An arginine on a target helix, beside a proline, marks this site, offering both a positive charge to pair with and a long stem to pack against. The target is a DNA-binding GntR family transcriptional regulator from Nocardiopsaceae, possibly just one domain of it. Every structure and binding outcome here is predicted by computation, not measured.

Target: MAIDLDGPEFLRDQVAAILRGRISSGEYPPRRRIPPELELMDEFKVSRPTVRAALSILEAEGLIVTLRGKGRYVTGHLPPDANE

Starting minibinder, 69 residues: MSLKERIKKKALRILLEIVDIIAEITTRIFERLLKKVSGKLAKRVRKISRKIHQIFYKIDSRILRKIEA

This is the structural model for those sequences.
Amino acid sequence: MAIDLDGPEFLRDQVAAILRGRISSGEYPPRRRIPPELELMDEFKVSRPTVRAALSILEAEGLIVTLRGKGRYVTGHLPPDANE
Amino acid sequence: MSLKERIKKKALRILLEIVDIIAEITTRIFERLLKKVSGKLAKRVRKISRKIHQIFYKIDSRILRKIEA
């Protein structure tokens, strides 16, 4: 799926949807690193704030975590919120 | 890495932050405008917004590559 420049959706939401689909399909496996910001910028041809906004959406949804100095990783769905 | 390289990279990071702030403000303005217009006008405004976004992408990418080089 690609960014739809003619569509009404904001770019940050489009990027988030694509990355969310990659996580759910297993293209980005649990507990594995997702591509760095620069790589995502180049792939989608979007600005750094747009990539960061998309990643913040995914992090708020619990799909990724930021590990300082290491990048961003897909969370494991094996420990659901009830498991702590 | 030399002191001069560290100062240059710090200056580039500040510049990147400034560019990102401008990009965020610009995006917010276009988002507010797009909420007020519809149809053919909204398509034209969105197209302009996307062209400006590409400029920010290119600037961001260039600065970030210099920081990481």

The binder's first helix meets that arginine, Arg48, along with target Pro49, Phe10 and Arg12. Its second helix runs from the target's N-terminal loop to the helix bearing Leu38, Met41 and Asp42. Each design makes one or more swaps in the running best binder.

What does R65K do, near the end of the second helix? Computed binding goes down, and the start remains the running best. Lysine, like arginine, lies against target Leu38 and forms a salt bridge with Asp42, so the contacts do not explain the drop.

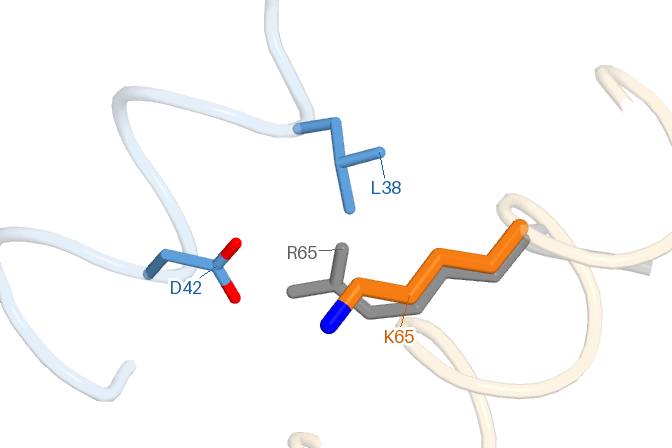
R65K beside target Leu38 and Asp42, with the old side chain gray, the new one orange and target residues blue. Throughout, dashed lines are the polar contacts of just the one model drawn; the text goes by what most predictions agree on, which may be fewer bonds.

How does Q54Y fare, midway along that helix? The design scores far above the start and becomes the running best. Glutamine's hydrogen bond to the backbone of target Lys45 gives way to tyrosine packing against that residue. A broad ring plausibly suits the lysine's hydrocarbon stem.

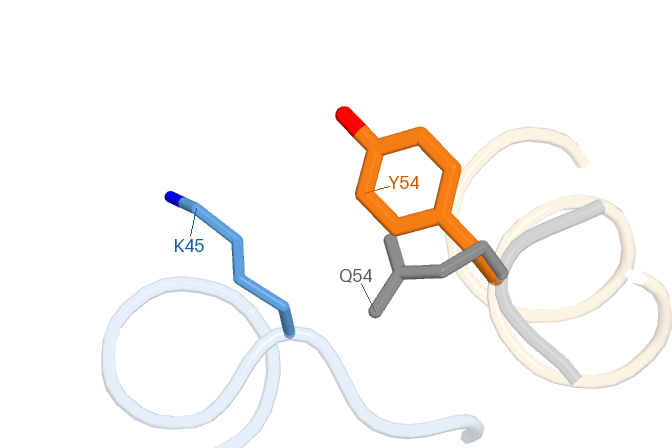
Q54Y beside target Lys45.

What follows from combining L16Y and E31H on the first helix with H53Y on the second? Computed binding goes down sharply. Before, binder Leu16 touches target Arg48, binder Glu31 pairs with target Arg12, and binder His53 nestles against target Leu11 and Val46, hydrogen bonding to Thr50 and the Ser47 backbone. Afterward the binder cannot be placed reliably, and this design alone cannot assign blame.

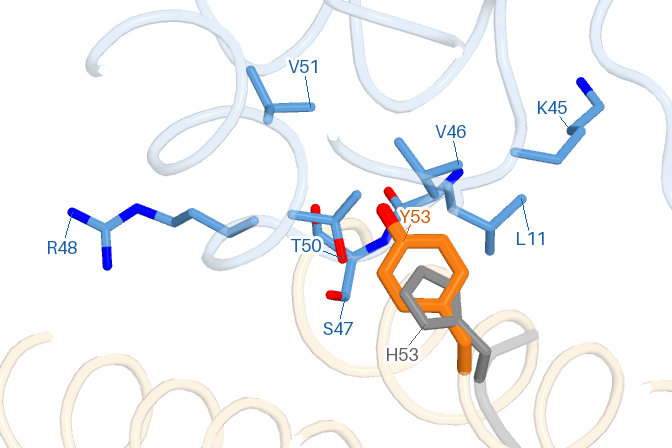
H53Y, laid onto the earlier design's pose, among target Leu11, Val46, Ser47 and Thr50.

And L16Y by itself? It scores far below the running best. Leucine's packing on target Arg48 gives way to an uncertain binding arrangement, perhaps because the ring is too bulky. This swap could account for the previous result, leaving the other two unjudged.

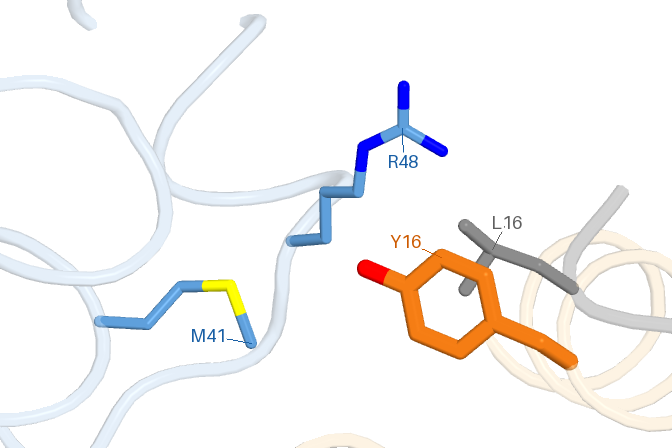
L16Y near target Met41 and Arg48.

What happens with R50L, facing the target's N-terminal loop? Computed binding goes down a long way. Leucine preserves the packing on target Leu5 and Leu11 but cannot make arginine's hydrogen bonds to the backbone of Leu5, Gly7 and Glu9. Those bonds probably secure the loop against the binder.

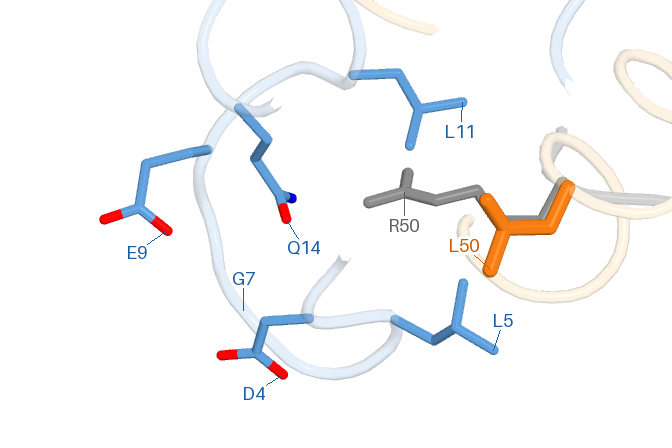
R50L with target Leu5, Gly7, Glu9 and Leu11.

Where does Y57Q, on the second helix, leave the design? It scores far below the running best. Tyrosine rests on target Met41, Asp42, Lys45 and Val46 and hydrogen bonds to Asp42; glutamine retains all but the Asp42 packing. Binder Asp60 and Ser61 gain contacts, while binder Arg46 and Arg50 lose bonds to the target loop. The ring may help seat the whole helix.

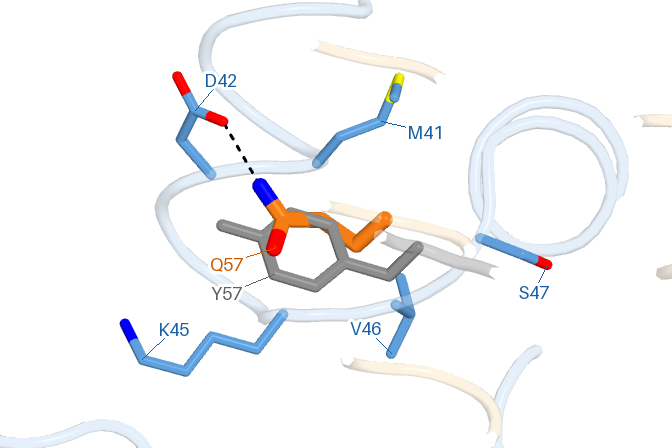
Y57Q with target Met41, Asp42, Lys45 and Val46.

What about R50H? Computed binding goes down. Histidine still touches target Leu5 and Leu11, but of the backbone bonds only that to Leu5 survives, and binder His53 loses its packing on target Thr50. Partial bonding may explain why histidine costs less than leucine.

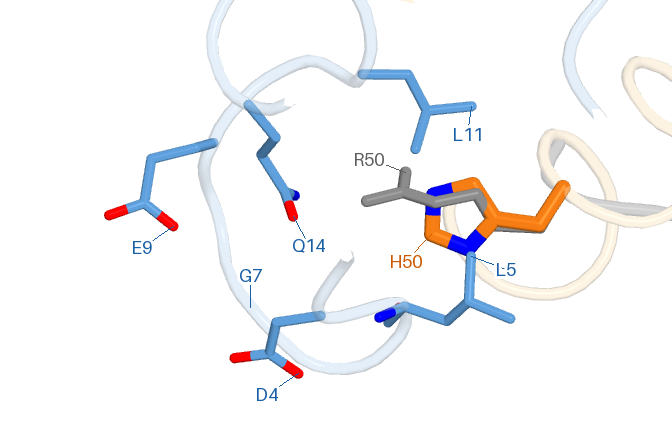
R50H with target Leu5, Gly7, Glu9 and Leu11.

How does the second helix take S61A? This design scores above the running best and replaces it. Both side chains only graze target Leu38, Met41 and Asp42, so the contacts offer no clear reason. Alanine's preference for helices, or the removal of a poorly paired hydroxyl, may contribute.

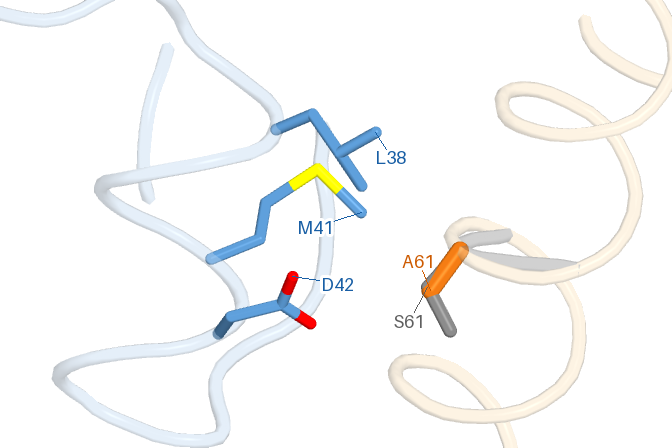
S61A facing target Leu38, Met41 and Asp42.

What does K35R bring, late in the first helix? Computed binding holds about level, and the swap is not kept. Lysine has no lasting target contact here, whereas arginine reaches target Phe10 but approaches the similarly charged Arg12. Packing and repulsion may cancel.

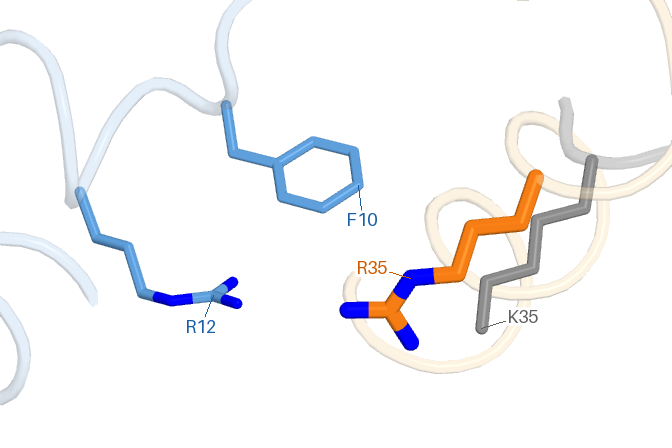
K35R near target Phe10 and Arg12.

What comes of R46V, early in the second helix? Computed binding goes down steeply. Arginine lies along target Gly7 and Pro8 and bonds to the Gly7 backbone, while the short valine makes no consistent contact. Binder His53 also loses hold of target Val46 and Ser47, suggesting that this anchor steadies the interface farther along.

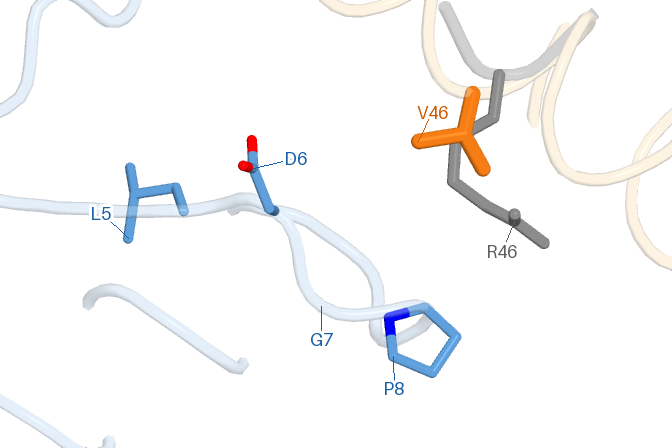
R46V beside target Leu5, Asp6, Gly7 and Pro8.

How does L16F compare? It scores far below the running best. As with tyrosine, replacing the leucine against target Arg48 leaves no dependable model of the complex. Phenylalanine has no hydroxyl, which points to ring bulk as the shared problem.

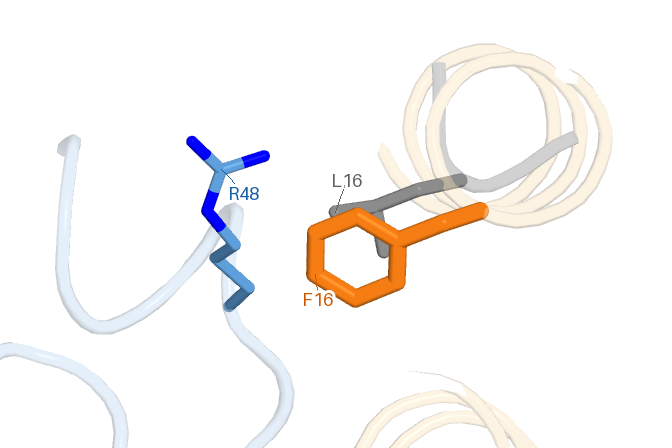
L16F beside target Arg48.

What is the effect of R46K? Computed binding goes down. Lysine bonds to the backbone of target Asp6 and Gly7 but lacks arginine's packing on Gly7 and Pro8, and binder Arg50 loses its bonds to target Gly7 and Glu9. Reach and charge seem to supply only part of what arginine's flat tip provides.

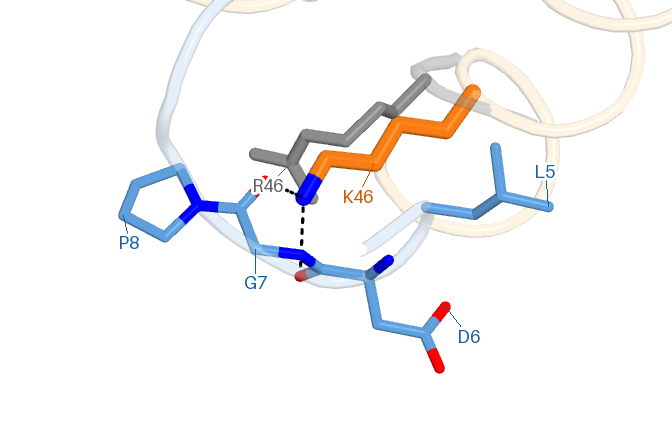
R46K beside target Leu5, Asp6, Gly7 and Pro8.

Where does Y57N land? The design scores far below the running best. The ring that spans target Met41, Asp42, Lys45 and Val46 is gone, and the binder's placement becomes uncertain. Together with the glutamine result, this suggests that a hydrogen bonding amide cannot replace tyrosine's broad surface.

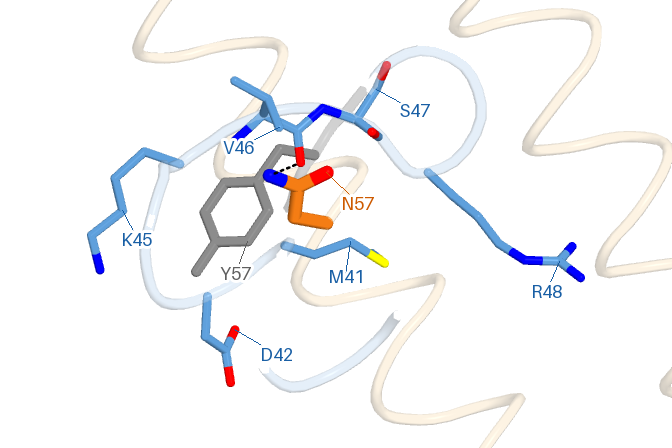
Y57N with target Met41, Asp42, Lys45 and Val46.

What do L16I, E24G and E31K do together on the first helix? Computed binding is essentially unchanged, and none is carried forward. Isoleucine maintains the packing on target Arg48, and binder position 24 has no regular partner either way. Lysine still touches target Phe10 but trades the Arg12 salt bridge for a nearby like charge, while binder His53 loses its bond to target Thr50. The bridge looks dispensable, although the swaps could offset one another.

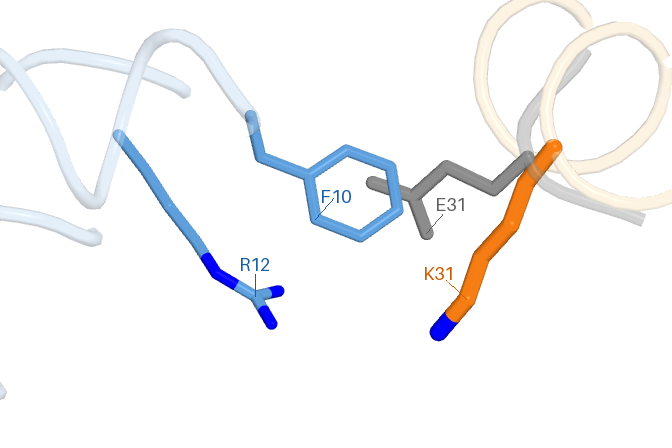
E31K near target Phe10 and Arg12.

How about D20H on the first helix with D60F and E68V on the second? Computed binding goes down heavily. Beforehand, binder Asp20 forms a salt bridge with target Arg48, binder Asp60 bonds to that arginine's backbone, and binder Glu68 skims target Leu38. The new design has no trustworthy docked position. Losing the bridge or crowding Arg48 could be responsible, but no swap is isolated.

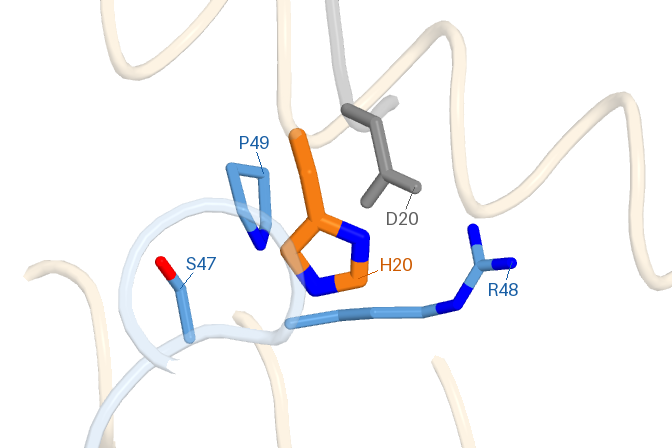
D20H, laid onto the earlier design's pose, near target Ser47, Arg48 and Pro49.

What results from T26S in the first helix, V37T in the connecting loop and D60G in the second helix? Computed binding goes up, and all three enter the running best. Binder positions 26 and 37 make no steady target contact before or after. Glycine gives up aspartate's hydrogen bond and packing with target Arg48 and merely brushes Met41. The contacts do not explain the gain, which belongs to the group.

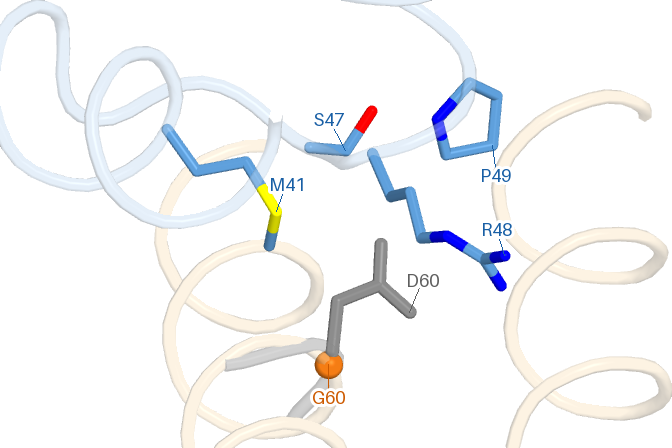
D60G near target Met41, Ser47, Arg48 and Pro49.

What does A61H change? The design scores below the running best and is set aside. Histidine presses on target Leu38, Met41 and Asp42, which alanine scarcely reaches, and binder Tyr57 gains a bond to target Lys45. However, target Asp42 loses its packing with binder Tyr57 and its salt bridge with binder Arg65, and binder His53 loses its bond to target Thr50. The larger side chain probably displaces its neighbors.

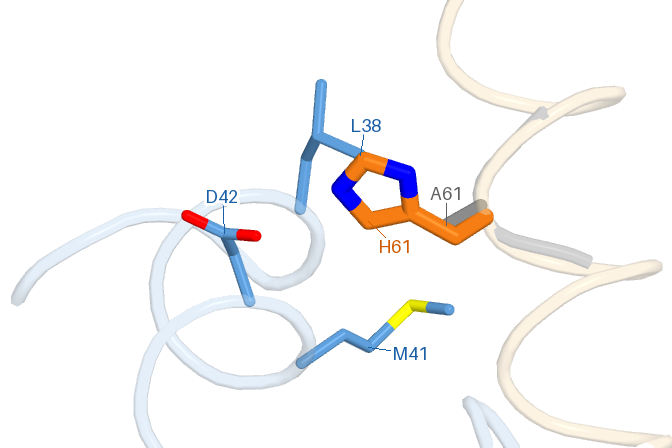
A61H facing target Leu38, Met41 and Asp42.

The best design overall carries T26S, V37T, Q54Y, D60G and S61A, and scores far above the start, with a confidently predicted interface.

Its sequence: MSLKERIKKKALRILLEIVDIIAEISTRIFERLLKKTSGKLAKRVRKISRKIHYIFYKIGARILRKIEA

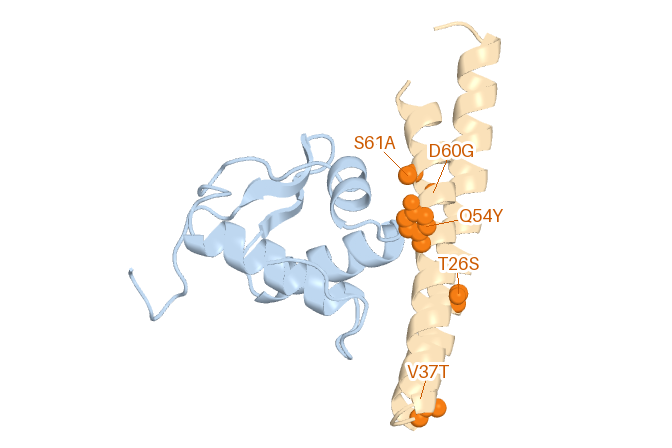
The final complex, with the target pale blue, the binder pale orange and side chains that differ from the start as orange spheres.

Against this target, the predictions favor a second helix that grips the backbone of the target's N-terminal loop with arginines at binder positions 46 and 50. They favor tyrosine at 54, against target Lys45, and at 57, across target Met41, Asp42, Lys45 and Val46. Binder position 61 does best with a small alanine, and position 16 with an aliphatic side chain against target Arg48: leucine, or possibly isoleucine. Arginine is preferred to lysine at 65. Binder Asp20 and His53 keep their polar contacts in the best design, though neither is tested alone, while the acids at binder positions 31 and 60 appear optional. The swaps predicted to be worth avoiding put aromatic rings at 16, bulk at 61, or smaller side chains at 46, 50 and 57.